# Editing a nanobody against the replication control protein PrgN

The surface of the bacterial protein PrgN covered by this nanobody was mostly helical, with an adjoining loop near the N-terminus. It offered a patch of aliphatic and tyrosine side chains, bordered by acidic and basic residues. All structures and binding effects described here were computed, and none was measured.

Target sequence: MTTNKYVYPHPINLYIISYLDMPVDQFCALYGFIQSTVATWVSRDRKVETLPASFIYALSLASSRDMSFVYEKLLDYQETYLKELEQGQKIKKEIE

Starting nanobody: QVQLVESGGGLVQAGGSLRLSCGASGTTSSIVFRGWYRQASGKQRELVASIDRKGKPDYADSVKGRFTISRDNAKNTVYLQMNSLKPEDTAVYYCKAVSLTAEPIPLYWGQGTQVTVSS

Folding the sequences together gives this model.
């Protein structure tokens, strides 16, 4: 891979980094997800609302939290990330 | 860049209390997660308590009712008040922060502080 991309944090990565102490590929292997499929969700900014329930359930098992906790945290991260991205884009645009 | 400094660990009798502190310096406005993990000898590191950007706390079942996480935004510091300590709480306690502004997503860990609970 030779691309010089700026990769934005996705709620999935934020949750796994925050509440789990394991790499994303290890999580995928343990819970039966194809790592490249999950990476595509991340790179294409797949919305939390469209994630498979089975993925939310796996996060809940891995973190020992209810599915509702996981889903609400993912939504919170999505909201916070989008707000930070919009503020950063506005600031960069005005400097130009 | 965020730097985390833990303090407050030590030796305490079962039933006693300790308060851990985790001070943060650097660019802290983008932190969306602050939490405490612990690692007992020979065991996997586990999340004990966390506080999100909105100030909502969360606890592992093993510490609910005994531990309280709080923050002081003016000091960029997170506290873990540990009451009714048990020998099984003996571990190295690490503070952790997660930030939105870095790429790839950075892991900010403290160096750890030992908590030892004697029977």

Residues are numbered sequentially along each chain, without an antibody numbering scheme. In the starting model, the binder's CDR3 laid V98, L100, I105 and L107 across a patch that included target P9, L14 and I17. Binder F33, Y37 and L47 gathered around target S18 and Y19, while CDR2 formed salt bridges to target R65, K73 and D76.

A script chose the edits, all of them in the binder. Each mutant was made from, and compared with, the best design so far, called the parent sequence.

## 1. D52S

Predicted affinity for the target fell after D52S. In CDR2, D52 had formed a salt bridge with target K73 while lying near the like-charged D76. Serine only grazed K73, and although binder K54 gained a salt bridge to target E79, the lost charge pair apparently mattered more. The edit was dropped.

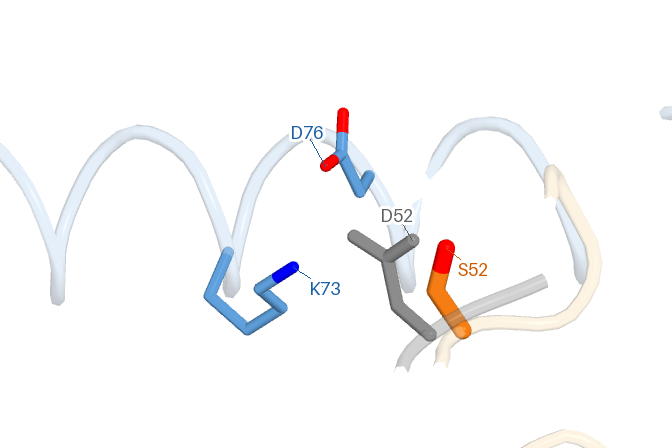
D52S beside target K73 and D76, with the old side chain in gray, the new one in orange and target residues in blue. Throughout, dashed lines are the polar contacts of just the one model drawn; the text counts only contacts that most of the models share.

## 2. V32W, D52Q, L100Y and T101L

The model suggested that V32W, D52Q, L100Y and T101L together left affinity far lower than before. Binder V32 had rested on target Y77, D52 had paired with K73, and L100 had nestled among P9, L14, T80, Y81 and E84, while binder T101 had no steady partner. The mutant could not be placed reliably and was discarded. Crowding by two large rings and loss of the salt bridge were plausible causes, but could not be separated.

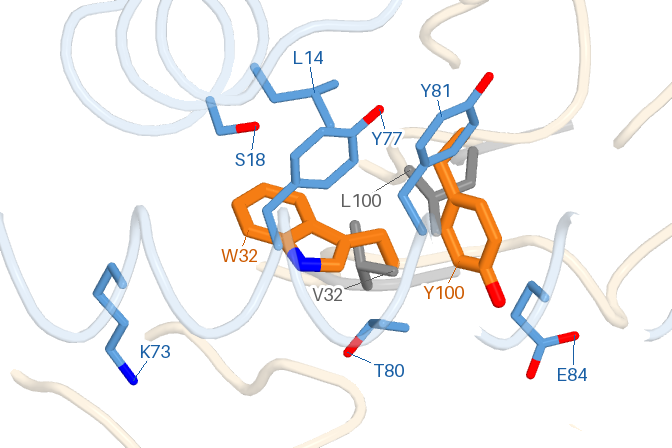
L100Y and V32W, with target residues including L14, Y77, T80, Y81 and E84.

## 3. F33Y

With F33Y in place, the binder was predicted to underperform the parent sequence. The CDR1 ring still lay against target S18 and Y19, and tyrosine added a hydrogen bond to the S18 backbone, but binder V98 lost its packing on S18. The new bond may not have repaid that loss and the cost of removing water from a hydroxyl. F33 stayed.

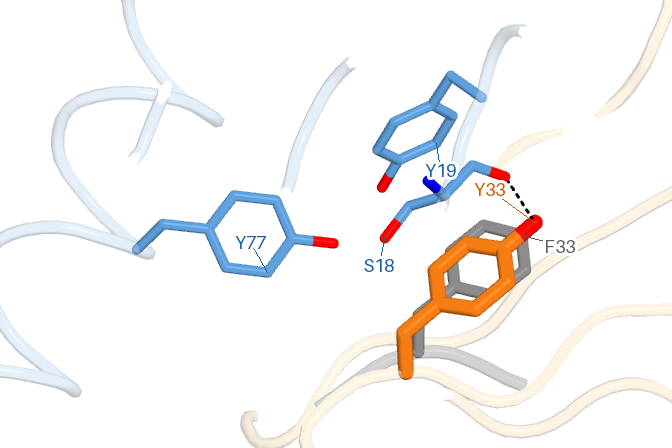
F33Y near target S18, Y19 and Y77.

## 4. F33I

When F33I was introduced into the parent sequence, computed binding was greatly weakened. No dependable pose emerged, so the isoleucine's contacts were unknown, and the edit was rejected. A shorter, branched side chain probably could not replace the broad ring face that had covered target S18 and Y19.

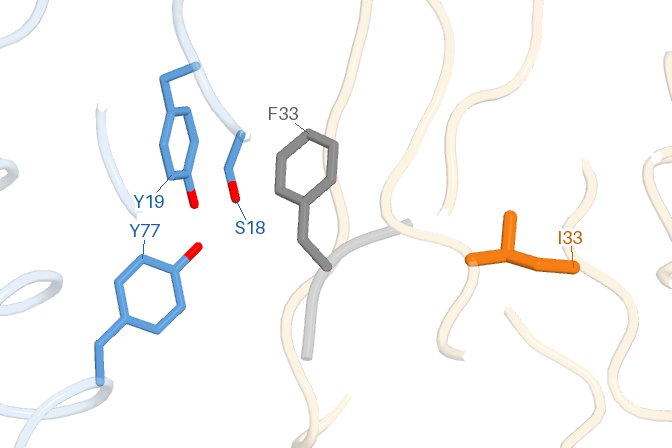
F33I laid onto the pose of the parent sequence, with target S18, Y19 and Y77.

## 5. K54Y and E103Y

Modelled affinity was about the same after K54Y and E103Y. In CDR2, a salt bridge to target D76 became packing against the same residue, and in CDR3, position 103 moved its contact from target Y6 to V7. Either both exchanges were tolerated or their effects cancelled. Neither was kept.

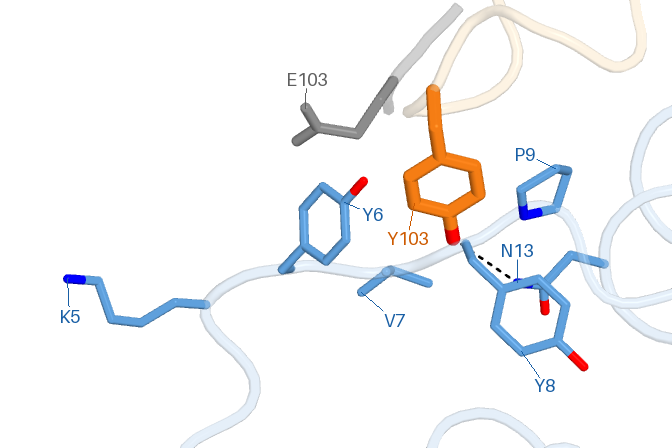
E103Y alongside target K5 through P9 and N13.

## 6. L107A

The model put affinity higher than before with L107A, and this mutant became the parent sequence. Alanine at this CDR3 position still touched target I17, as leucine had, while binder L100 lost contact with target Y81. The contacts did not explain the gain, though a smaller side chain may have let the loop settle with less strain.

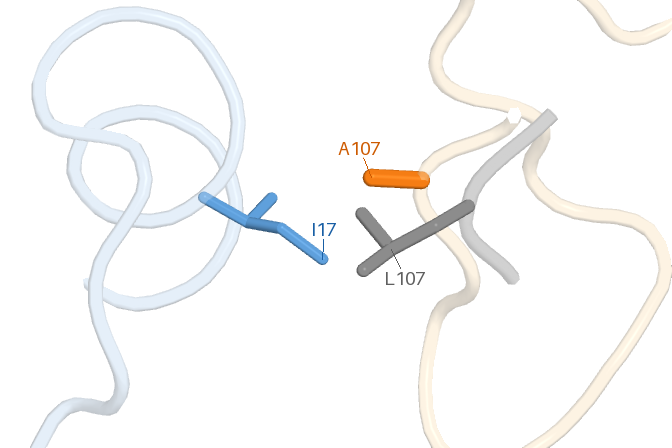
L107A next to target I17.

## 7. S30R and P57T

Carrying S30R and P57T, the binder roughly matched the parent sequence in predicted binding. Neither original residue had a steady target contact, and T57 in CDR2 gained none. R30 in CDR1 formed a salt bridge with target E84, as did binder R53. Charge pairs exposed to water often add little, which may have applied here. The parent sequence was retained.

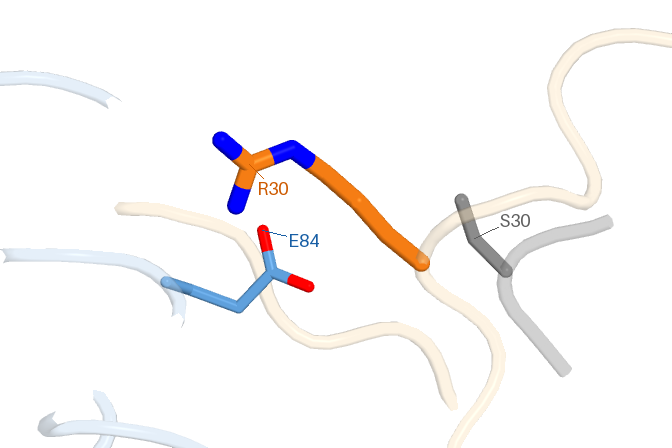
S30R and target E84.

## 8. V98L and L100P

Introducing V98L and L100P into CDR3 sharply weakened modelled binding, and both were dropped. Position 98 kept target I17 but lost S18, and position 100 kept target Y8 and P9 but lost L14. A new contact between binder V32 and target Y8 did not compensate. Proline may have constrained the loop, or leucine may have fitted poorly in the valine's space.

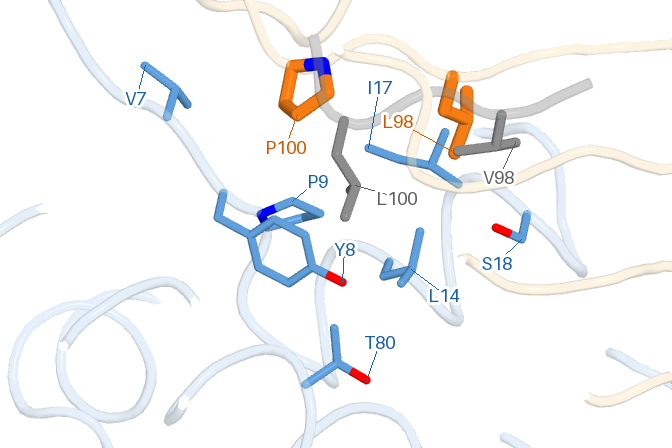
V98L and L100P, with target residues including Y8, P9, L14, I17 and S18.

## 9. Y59F, V98K, L100T and P106G

Expected affinity dropped steeply after Y59F, V98K, L100T and P106G. Binder Y59 and P106 had only brushed target R65 and I17, respectively, whereas V98 and L100 had covered the hydrophobic patch. The mutant had no trustworthy pose and was set aside. Putting charged and polar groups on that patch was a likely cause, although glycine could also have loosened CDR3.

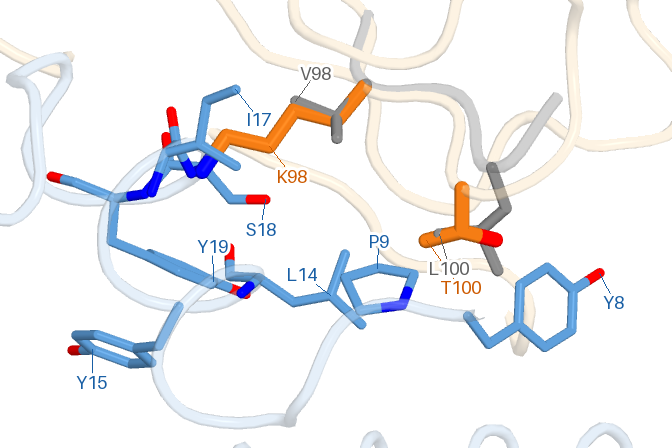
V98K and L100T laid onto the pose of the parent sequence, with target residues including P9, L14, I17 and S18.

## 10. F33W and R53K

According to the model, F33W and R53K raised affinity, and both entered the parent sequence. Tryptophan preserved the packing on target S18 and Y19 and added a hydrogen bond to Y19. In CDR2, K53 settled against target T80, which arginine had hardly reached. Binder K54 also gained packing on target D76, while binder I105 left I17. A larger ring with a hydrogen-bond donor seemed suited to this site, but neither edit was tested alone.

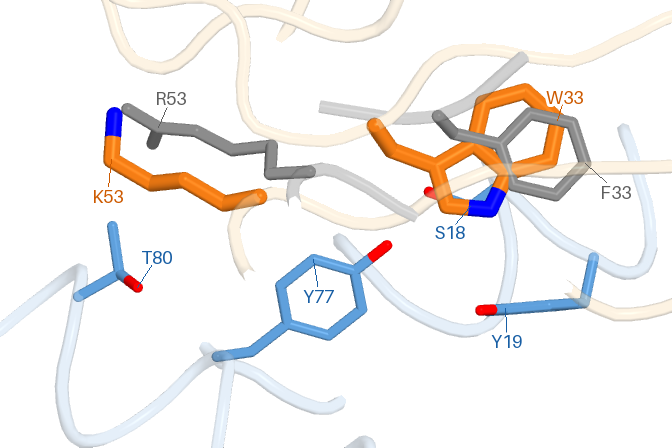
F33W and R53K with target S18, Y19, Y77 and T80.

## 11. S30H and P57T

With S30H and P57T, the binder fell short of the parent sequence in predicted affinity. H30 made only glancing contact with target E84, T57 again had no steady partner, and binder V32 came off target Y77. CDR1 appeared to have given up packing for little return, and the pair was not kept.

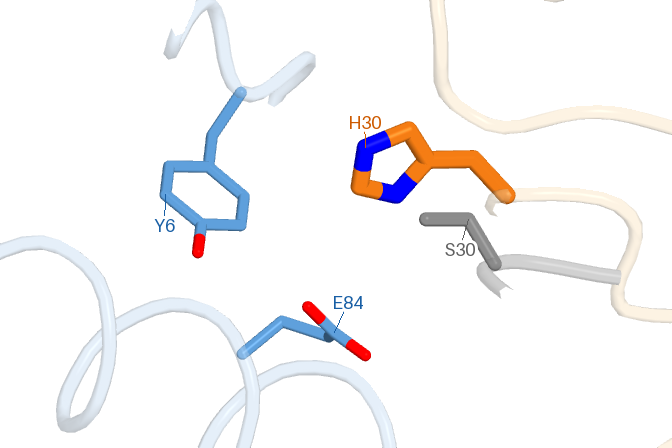
S30H with target Y6 and E84.

## 12. W33L and K54H

When W33L and K54H were introduced, computed binding became far weaker. Leucine held on to target S18 but lost both the packing and the hydrogen bond with Y19. Histidine gave up the salt bridges to target D76 and E79 and merely skimmed T80. The binder shifted, separating its V32 from target Y77 and breaking the salt bridge from its K96 to target D21.

The mutant was rejected. Like F33I, it suggested a need for an aromatic ring at position 33, though the lost charge could have contributed.

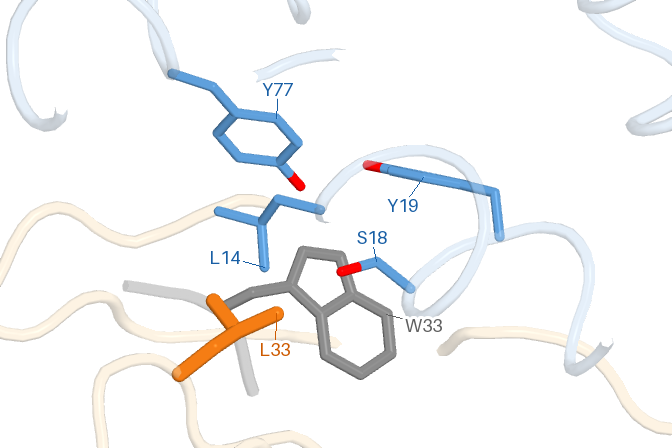
W33L among target L14, S18, Y19 and Y77.

## 13. S30H, K56Y, P57T and P104A

Predicted affinity was essentially unchanged after S30H, K56Y, P57T and P104A. H30 hydrogen-bonded to target E84, position 56 stayed at the fringe of target K73, and T57 had no steady contact. Position 104 in CDR3 traded a faint contact with target Y6 for faint ones with V7 and P9.

The pose shifted: binder V32 moved from target Y77 to L14, binder L100 and I105 regained Y81 and I17, and binder K54 lost its packing on D76. Gains and losses seemed to balance, and the parent sequence stood.

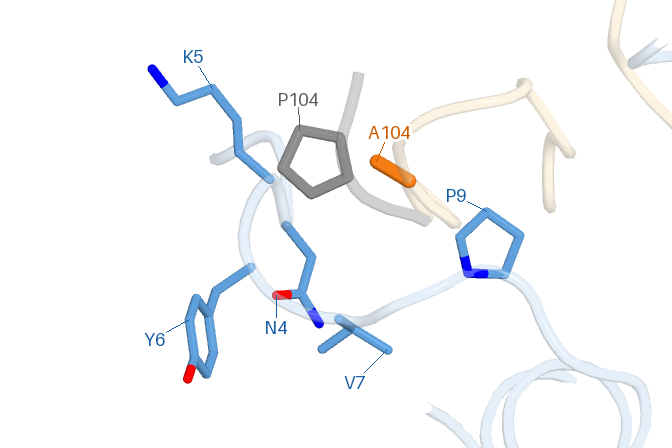
P104A near target N4, K5, Y6, V7 and P9.

## 14. S30H, P57T, P104V and P106R

The model indicated higher affinity with S30H, P57T, P104V and P106R, and all four were carried forward. V104 packed against target Y6, which proline had scarcely touched, and binder E103 gained a backbone hydrogen bond to Y6. H30 hydrogen-bonded to target E84, while T57 and R106 had no steady partners. Binder K56 gained a salt bridge to target D76 and binder L100 regained Y81, although binder V32 lost Y77.

Because S30H and P57T alone had lowered predicted affinity, the two CDR3 edits together made the difference. Replacing both prolines may have let the loop fit the target more closely.

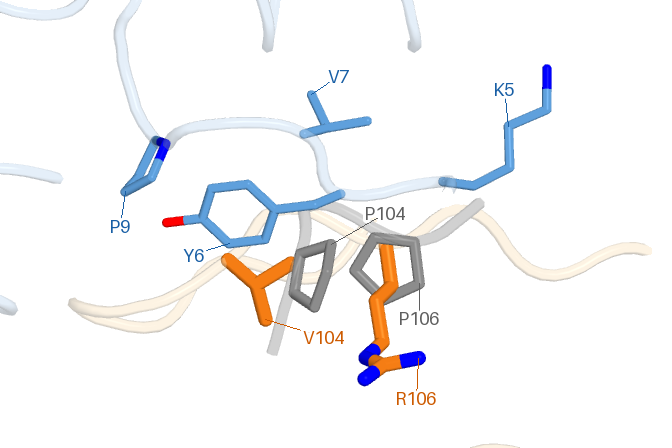
P104V and P106R with target K5, Y6, V7 and P9.

## 15. H30R

With H30R in place, the binder was predicted to perform about as well as the parent sequence. The hydrogen bond to target E84 became a salt bridge. As in mutant 7, a charge pair here brought no evident advantage, so H30 remained.

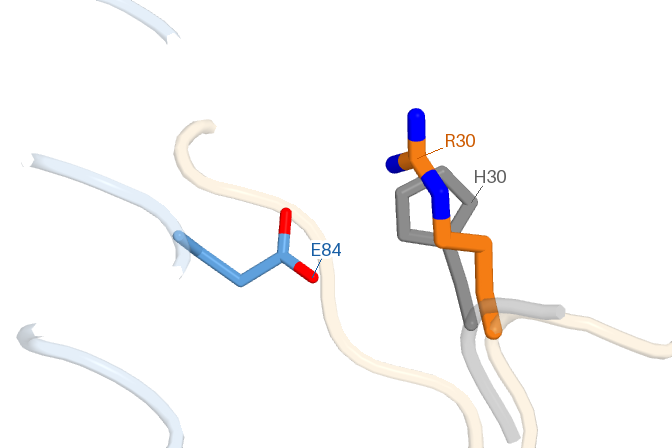
H30R beside target E84.

## 16. V104A

Introducing V104A left modelled binding essentially where it was, and valine was retained. Alanine still lay against target Y6, while binder V32 gained contact with target L14 and binder L100 lost E84. The gain in mutant 14 therefore probably did not depend on valine's extra bulk.

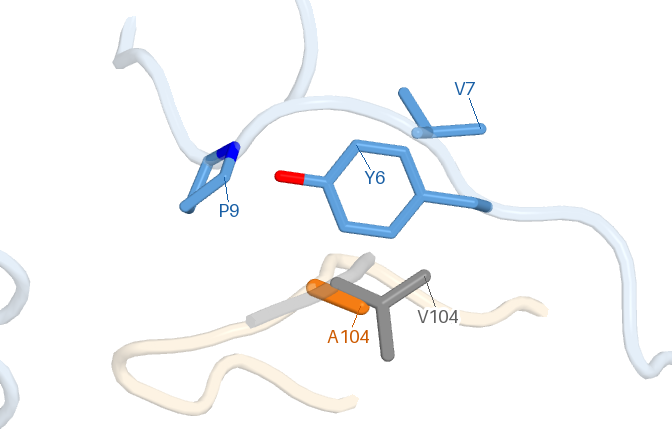
V104A with target Y6, V7 and P9.

## 17. S50L

Computed affinity was greatly reduced after S50L, and the edit was discarded. Serine at this CDR2 position had lightly touched target Y19, whereas leucine packed against it. Binder W33 lost both its packing and its hydrogen bond with Y19, and binder Y37 lost its packing on target D21. New hydrogen bonds from binder W33 to target S18 and from binder D58 to target Y19 did not make up for this. Leucine appeared to have displaced tryptophan from Y19.

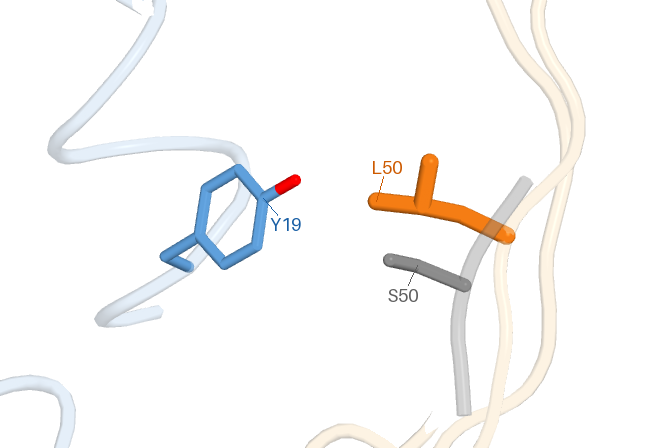
S50L and target Y19.

## The final design

The best design was mutant 14, which carried S30H, F33W, R53K, P57T, P104V, P106R and L107A. Its predicted binding was far better than that of the starting nanobody, and its interface was modelled with confidence.

Final sequence: QVQLVESGGGLVQAGGSLRLSCGASGTTSHIVWRGWYRQASGKQRELVASIDKKGKTDYADSVKGRFTISRDNAKNTVYLQMNSLKPEDTAVYYCKAVSLTAEVIRAYWGQGTQVTVSS

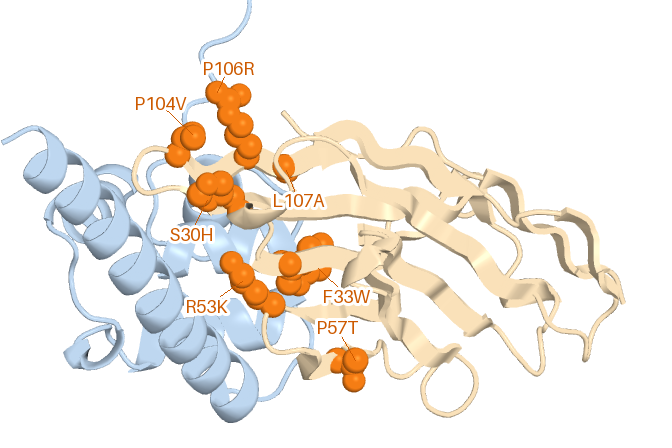
The whole final complex, with PrgN in pale blue, the binder in pale orange and the side chains that differ from the start as orange spheres.

## What PrgN wants from a binder

The predictions favored an aromatic ring at binder position 33, lying on target S18 and Y19. Phenylalanine served, tryptophan did better when paired with R53K, and tyrosine did worse. They also favored a small residue at binder position 50, apparently to leave that ring room. Over target P9, L14 and I17, the best designs kept the hydrophobic V98 and L100, though these were only ever changed in combinations. Alanine was preferred to leucine at 107, and replacing the prolines at 104 and 106 together helped, with valine or alanine serving at 104.

Around this core, the predictions favored an acidic residue at binder position 52, facing target K73. The final model also placed binder K54 and K56 by target D76, binder D58 by R65 and binder K96 by D21, although none of these pairs was tested alone.

The changes to avoid, on these predictions, were aliphatic residues at 33, bulk at 50, loss of the charge at 52, and combinations that disturbed V98 or L100. Extra salt bridges to target E84 brought no predicted benefit.